The target is an ABM domain-containing protein from Actinomycetota, possibly a single domain of it.

Target sequence: MFARVSTFQGPPDQTAEGIRVAREQILPAAKLMDGFKGIYLLYDRESGKSLSVTLWETEADMRASEEAANRVRAQSAEASGEKVVNVERYEVALQTLVD

Starting nanobody (VHH), numbered sequentially along the chain: QVQLVESVGGLVQPGDSLRLSCAASGPTFSDYQMAWFRQVPGKEREFVSHINRRGGTLYADSVEGRFTISRDSAKRTVYLQMNTLAPEDTAAYYCAARSARSFIDLTEEEFASWGQGTLVTVSS

The predicted pose of the binder on its target:
């Protein structure tokens, strides 16, 4: 499993807008892409920094989605008033959720 | 290039279920993303459901939880299971296909192939 991590910086008092835009733009677009496995959206509400972590079944799936993901990221950043700070790619070494 | 033929729709009562199928003819069914759209006369065609090549699904809010899209590569067929039908689901239903790898939207222009449409009527 692989992850693309996009770092955003926006106004600290506009985190609800960032979450809404992610739900309405990022998530539906990602669900269209082959191999998409899930998303975490992480916010530091005091700073307005956020991480969008998208999960992919294979490295090939993650890389094949690159061009479409770039367009969605730019569109969602504009809609939410956020800036894209960085985009990084990782292999998921451990994933566990507990009840 | 791929030819799509929807099953016969029908007249049903509120609360009933109906399953539509869409048979694809042509090579490489597994390379297609598939979708269902619907159209009420006098309105624009609207998105209903999408299934990507790996089985990932997306639904319009108005049908999520009631409708299920699925595909069968051996039969070269996509299905739409419609449960808990209501009069507002009355429409012509269209199956659509696209073969491009990366899409970020669901505009009609992104789908190269369309079925002829099949009418589903939910009586009041």
């Amino acid at each position: 499993m692989f992850a693309r991590v996009s770092t955003f910086q926006g106004p600290p008092d506009q985190t609800a807008e960032g979450i809404r835009v992610a739900r309405e733009q990022i998530l539906p677009a990602a669900k269209l892409m082959d191999g998409f496995k899930g998303i975490y959206l992480l916010y530091d509400r005091e700073s307005g920094k956020s991480l969008s972590v998208t999960l992919w079944e294979t490295e090939a799936d993650m890389r094949a989605s690159e061009e479409a993901a770039n367009r969605v990221r730019a569109q969602s950043a504009e809609a939410s008033g956020e800036k894209v700070v960085n985009v990084e790619r990782y292999e998921v070494a451990l994933q566990t959720l507990v009840d | 290039q791929v030819q799509l033929v929807e099953s016969v729709g029908g007249l049903v009562q509120p609360g009933d279920s109906l399953r539509l199928s869409c048979a694809a003819s042509g090579p490489t069914f597994s390379d297609y993303q598939m979708a269902w759209f619907r159209q009420v006369p006098g309105k624009e065609r609207e998105f209903v459901s999408h299934i990507n090549r790996r089985g990932g699904t997306l639904y319009a809010d108005s049908v999520e939880g009631r409708f299920t899209i699925s595909r069968d590569s051996a039969k070269r067929t996509v299905y739409l299971q419609m449960n808990t039908l209501a009069p507002e689901d009355t429409a012509a239903y269209y199956c659509a296909a696209r073969s491009a790898r990366s899409f970020i939207d669901l505009t009609e222009e992104e789908f190269a192939s369309w079925g002829q449409g099949t009418l589903v009527t939910v009586s009041s």

All structures and binding outcomes here were predicted by computer, and none was measured.

## Step 1: Positions 56 and 105

The binder changes G56->S in CDR2 and D105->I in CDR3 were expected to hurt badly, and the starting design remained the baseline. G56 had only grazed the target's K31, and D105 its L32. The variant could not be placed on the target with confidence, so its new contacts were unknown. Glycine allows backbone shapes that serine disfavors, and isoleucine lacks aspartate's polar group, so either change might have disturbed a loop.

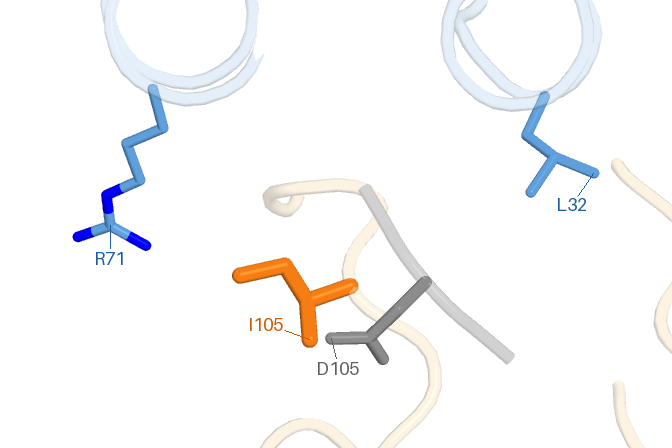
D105->I near the target's L32 and R71, with the old side chain in gray, the new one in orange and target residues in blue. In every panel, a dashed line is a polar contact in that particular model; some don't hold up in repeat predictions, and the text doesn't count them.

## Step 2: Positions 54 and 56

With R54->K and G56->Y in CDR2, the binder underperformed the baseline in silico by a wide margin. R54 had rested against the target's D34 and formed salt bridges with its E57 and D61. No reliable pose emerged. Lysine kept the positive charge, whereas tyrosine put a large ring where there had been no side chain. The latter was the more drastic change, but the pair could not be separated.

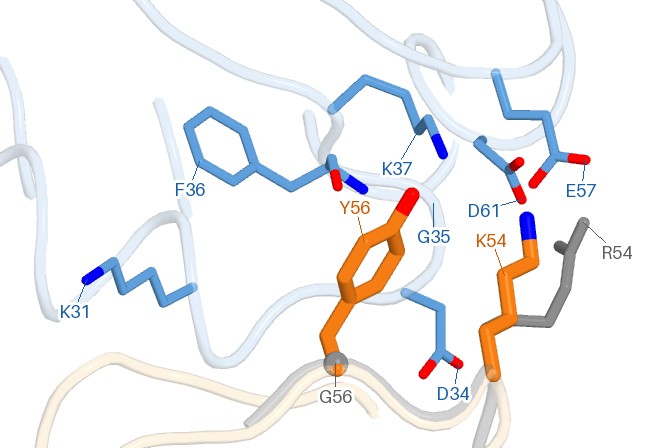
R54->K and G56->Y, overlaid on the baseline's pose near the target's K31, D34, E57 and D61.

## Step 3: Position 102

S102->V in CDR3 was expected to help, and it became part of the baseline. Serine had made no lasting contact with the target, whereas valine packed against the target's M33. A small hydrophobic side chain suits a methionine neighbor, and this added packing plausibly explained the gain.

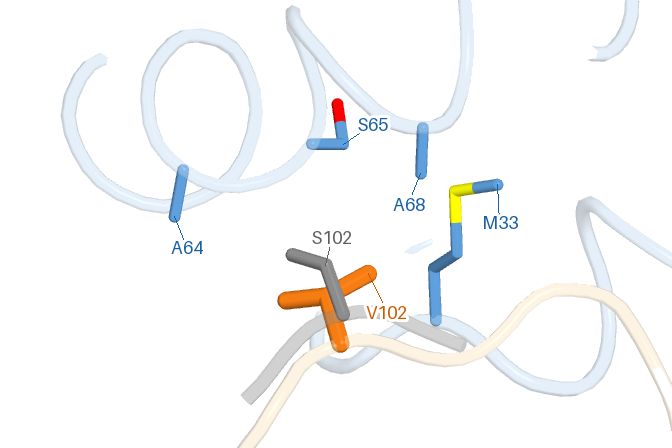
S102->V with the target's M33, A64, S65 and A68.

## Step 4: Positions 56 and 103

Combining G56->D in CDR2 with F103->Y in CDR3 was expected to hurt severely, and both were discarded. G56 had lain at the edge of the target's K31, and F103 had just brushed its L32. Aspartate might in principle have paired with that lysine, but the variant's placement was too uncertain to tell. Neither the lost glycine nor the added hydroxyl could be singled out.

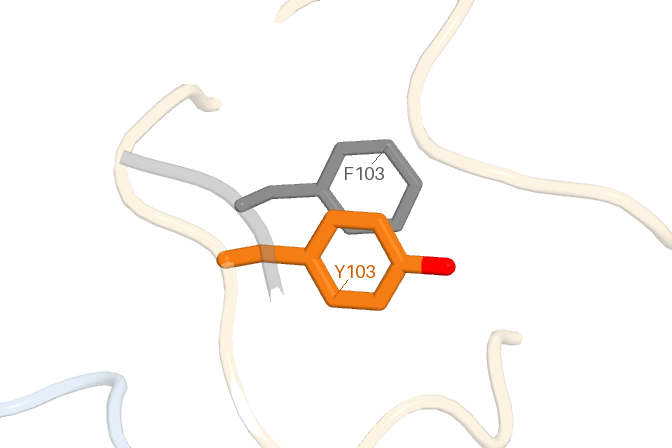
F103->Y, with no target residue close enough to be drawn.

## Step 5: Positions 52 and 54

The CDR2 pair N52->L and R54->N greatly underperformed in silico and was dropped. N52 had hydrogen-bonded to the target's backbone at K31 and M33 while packing against D34. A leucine side chain cannot make such bonds, and neutral asparagine cannot replace R54's salt bridges to the target's E57 and D61. Either loss could have explained why no convincing pose remained.

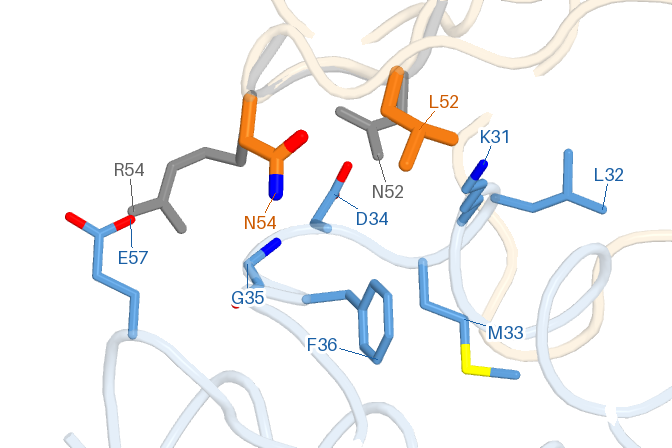
N52->L and R54->N, overlaid on the baseline's pose near the target's K31, M33, D34 and E57.

## Step 6: Position 105

On its own, D105->S in CDR3 was expected to hurt, though less than the earlier setbacks, and the baseline stood. The aspartate had scarcely touched the target's L32, yet the serine variant had no dependable pose. Direct contacts did not explain this; D105 may have helped to hold CDR3 in shape.

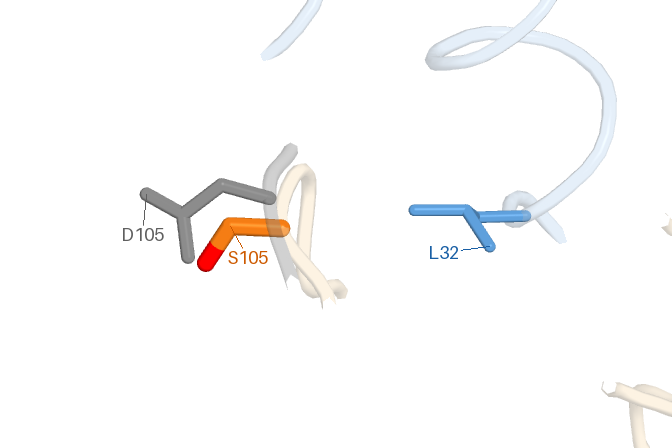
D105->S beside the target's L32.

## Step 7: Position 98

R98->K in CDR3 underperformed sharply in silico, so arginine stayed. It had made only glancing contact with the target's L32, and the lysine variant could not be positioned reliably. Because the charge was preserved, arginine's reach or richer hydrogen bonding may have mattered, perhaps within the binder itself.

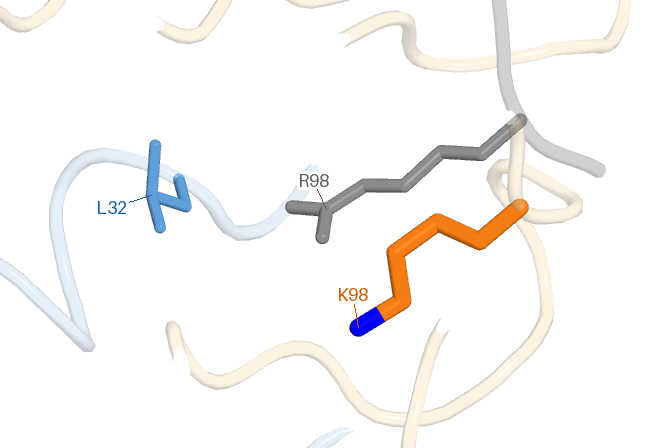
R98->K beside the target's L32.

## Step 8: Positions 57 and 58

Together, T57->D and L58->F in CDR2 were expected to hurt considerably, and neither was kept. The binder's T57 had merely skimmed the target's K31, but L58 had packed against P28, K31 and L32 on a target helix. The variant's pose was uncertain. A rigid ring might have fitted that surface less well than leucine, although the new charge next door was also a possible cause.

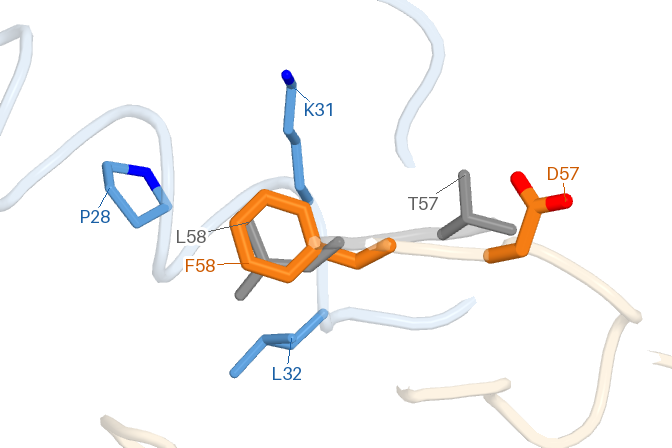
T57->D and L58->F near the target's P28, K31 and L32.

## Step 9: Positions 57 and 105

A variant carrying T57->L in CDR2 and D105->E in CDR3 heavily underperformed the baseline in silico and was set aside. The original residues had been marginal neighbors of the target's K31 and L32, respectively, and no trustworthy pose was found for their replacements. The contacts offered little explanation. If D105 supported its loop, even glutamate's extra length might have mattered, but the leucine clouded that reading.

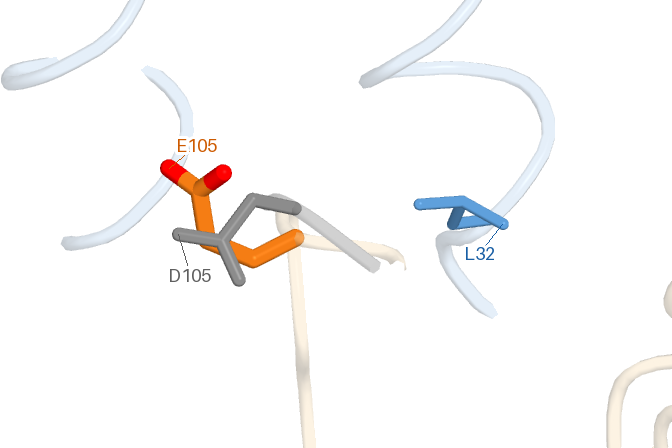
D105->E beside the target's L32.

## Step 10: Position 54

R54->N alone was expected to hurt greatly, leaving the baseline unchanged. Arginine had reached across the target's D34 to the acidic E57 and D61, and with the shorter, neutral asparagine the binder had no well-defined pose. This suggested that the CDR2 position needed a long, positive side chain. It also showed that this change could have accounted for step 5 without N52->L.

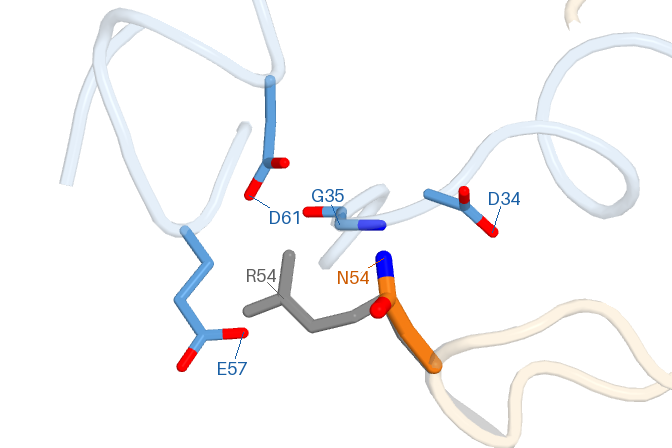
R54->N, overlaid on the baseline's pose near the target's D34, G35, E57 and D61.

## Step 11: Positions 33 and 54

With Q33->Y in CDR1 and R54->K in CDR2, the binder outperformed the baseline in silico, and both changes were carried forward. Glutamine had hardly reached the target's L32, whereas tyrosine hydrogen-bonded to the target's D34 and packed against it. K54 kept the packing on D34 and the salt bridges to E57 and D61, and also leaned on D61. Elsewhere, the binder's F103 settled against L32, while N52 lost its bond to the backbone of K31.

The gain could not be assigned to either change alone. Lysine was tolerated here, however, which cast suspicion on G56->Y in step 2.

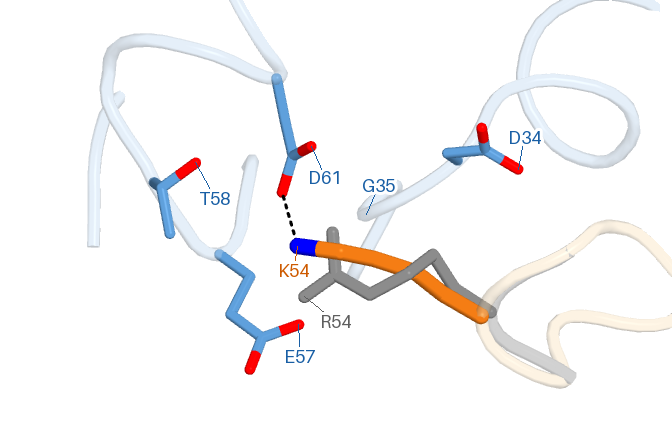
R54->K with the target's D34, G35, E57, T58 and D61.

## Step 12: Position 50

H50->M in CDR2 was expected to hurt substantially and was not adopted. Histidine had packed against the target's L32, and the methionine variant lacked a credible pose. Although methionine is a natural partner for leucine, hydrophobicity did not seem sufficient. The flat ring or its polar nitrogens may have been needed.

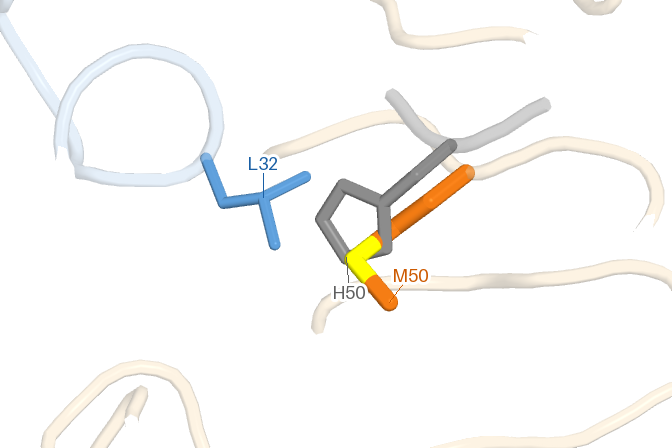
H50->M beside the target's L32.

## Step 13: Positions 54 and 102

K54->Y in CDR2 with V102->K in CDR3 underperformed by a large margin in silico, and the baseline was retained. Tyrosine removed the charge that had paired with the target's E57 and D61. Lysine put a long, charged chain where valine, in this baseline, had packed against the target's E67 and A68. With the pose unresolved, either could have been responsible, though the lost charge echoed step 10.

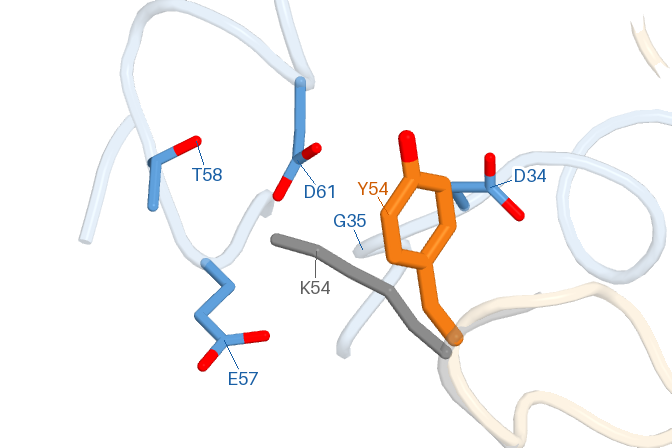
K54->Y, overlaid on the baseline's pose near the target's D34, E57 and D61.

## Step 14: Positions 54 and 105

The changes K54->T in CDR2 and D105->Y in CDR3 were expected to hurt markedly, and both were abandoned. Threonine had neither the length nor the charge to reproduce lysine's salt bridges with the target's E57 and D61. D105 had no persistent target contact, but replacing it had already been unfavorable in step 6. The variant could not be placed reliably, and both changes were plausible causes.

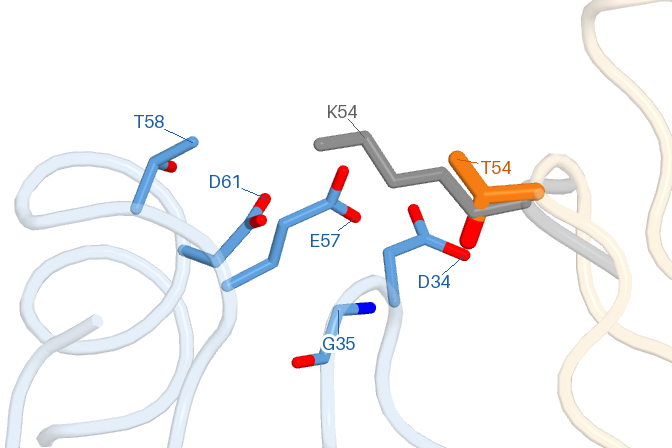
K54->T, overlaid on the baseline's pose near the target's D34, E57 and D61.

## Step 15: Positions 53 and 106

Pairing R53->E in CDR2 with L106->I in CDR3 gave a design that strongly underperformed in silico and went no further. R53 had held the target's D34 through a salt bridge, packing and a hydrogen bond from its own backbone. L106 had rested on the target's L32. No clear pose survived. Repulsion between glutamate and D34 seemed a likelier cause than the swap of one hydrophobic residue for another, though neither was tested alone.

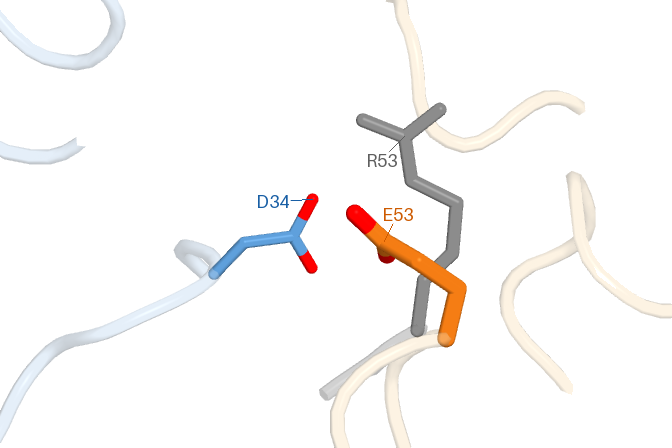
R53->E, overlaid on the baseline's pose near the target's D34.

## Step 16: Positions 33 and 52

Y33->N in CDR1 together with N52->K in CDR2 was expected to hurt a great deal, so the baseline held. Both original residues had packed against the target's D34, with Y33 hydrogen-bonding to it and N52 to the backbone of the target's M33. The variant's placement was doubtful. Asparagine may have been too short to stand in for tyrosine, or lysine too long to sit so close to the target's backbone.

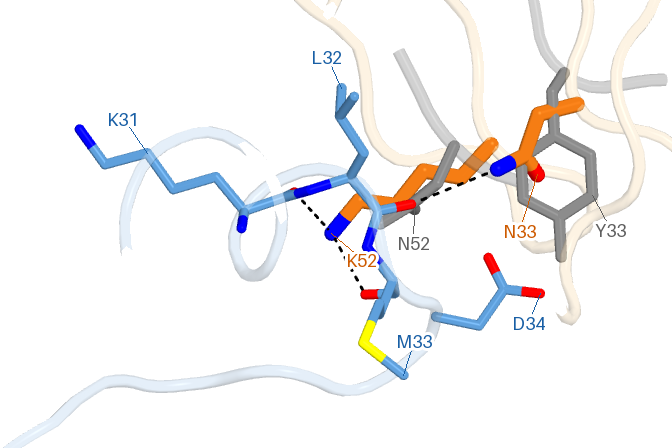
Y33->N and N52->K near the target's K31, L32, M33 and D34.

## Step 17: Position 106

L106->V in CDR3 outperformed the baseline in silico and was kept. Like leucine, valine packed against the target's L32, and the binder's N52 regained its hydrogen bond to the backbone of K31. The smaller side chain may have let the binder seat itself better. Tolerance of valine, which branches as isoleucine does, also pointed toward R53->E as the problem in step 15.

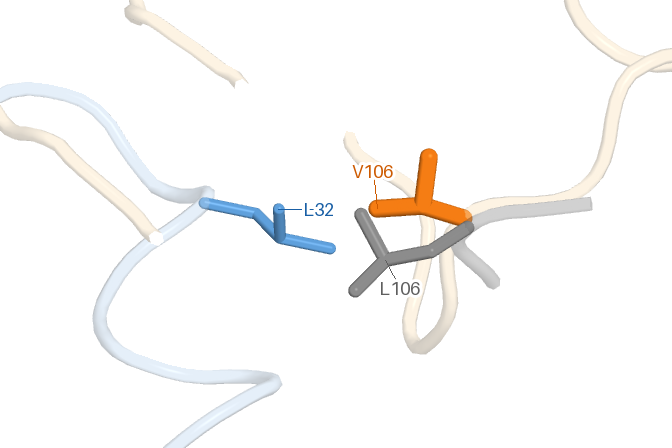
L106->V beside the target's L32.

## Step 18: Positions 54 and 58

Introducing K54->D and L58->D into CDR2 was expected to hurt badly, and neither entered the baseline. K54 had packed against the target's D34 and D61, forming a salt bridge with the latter, while L58 had covered P28, K31 and L32. No firm pose was predicted. One aspartate would have faced like charges and the other a largely hydrophobic surface, so both looked poorly matched.

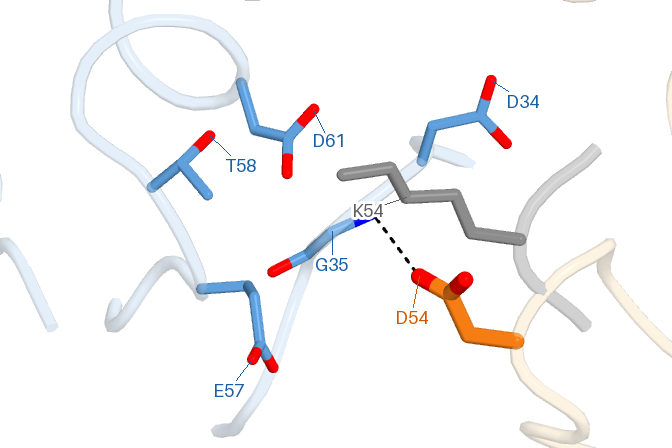
K54->D with the target's D34, E57 and D61.

## Step 19: Positions 33 and 102

The combination of Y33->H in CDR1 and V102->N in CDR3 outperformed the baseline in silico, and both were adopted. Histidine preserved the hydrogen bond to the target's D34, without tyrosine's packing. Valine had most recently rested on the target's A68. Asparagine instead hydrogen-bonded to the backbone of the target's A64, while its own backbone bonded to R71. These polar links may have anchored CDR3 better, but the share due to each change was unknown.

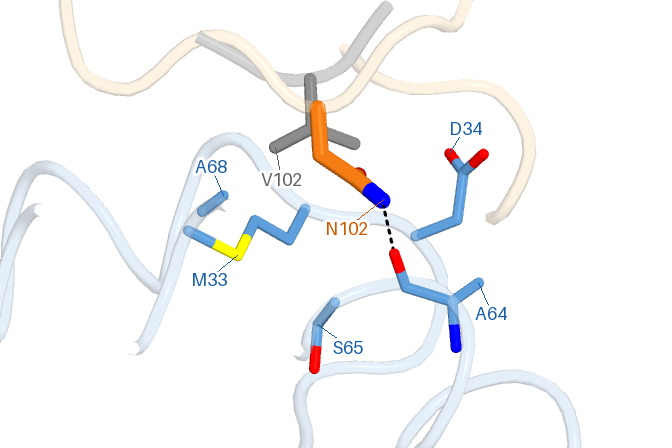
V102->N with the target's M33, D34, A64, S65 and A68.

## The resulting design

The design from step 19 was the best overall. Carrying Q33->H, R54->K, S102->N and L106->V, it far outperformed the starting nanobody in silico and had a confidently predicted interface.

Final sequence: QVQLVESVGGLVQPGDSLRLSCAASGPTFSDYHMAWFRQVPGKEREFVSHINRKGGTLYADSVEGRFTISRDSAKRTVYLQMNTLAPEDTAAYYCAARSARNFIDVTEEEFASWGQGTLVTVSS

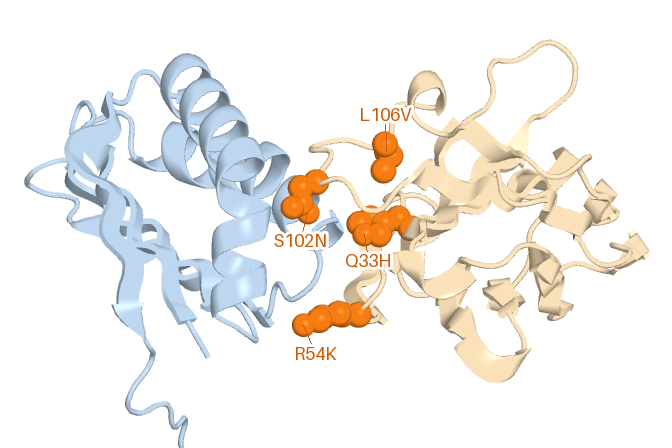
The whole final complex, with the target in pale blue, the binder in pale orange and the side chains that differ from the start as orange spheres.

## What the predictions favored

Around the target's acidic D34, E57 and D61, the predictions favored positive charge and hydrogen bonding. The binder's R53 paired with D34, and position 54 needed a long basic side chain, arginine or lysine, to reach E57 and D61. Tyrosine or histidine at binder position 33 added a hydrogen bond to D34, while the compact amide of N52 bonded to the target's backbone at K31 and M33.

Around the target's L32, the favored packing came from the binder's H50, L58 and a small hydrophobic V106. On the helix bearing the target's A64, A68, R71 and V72, the binder's I104, which was never varied, supplied hydrophobic contact. Binder position 102 did well with a modestly sized residue, either valine for packing or asparagine for hydrogen bonding.

The predictions argued against neutral or acidic residues at binder position 54, methionine at 50, and replacing R98 or D105 despite their scant target contact. Variants altering N52, R53, G56, T57, L58 or F103 also fared poorly, but each carried another change, so the case for preserving those residues was less direct.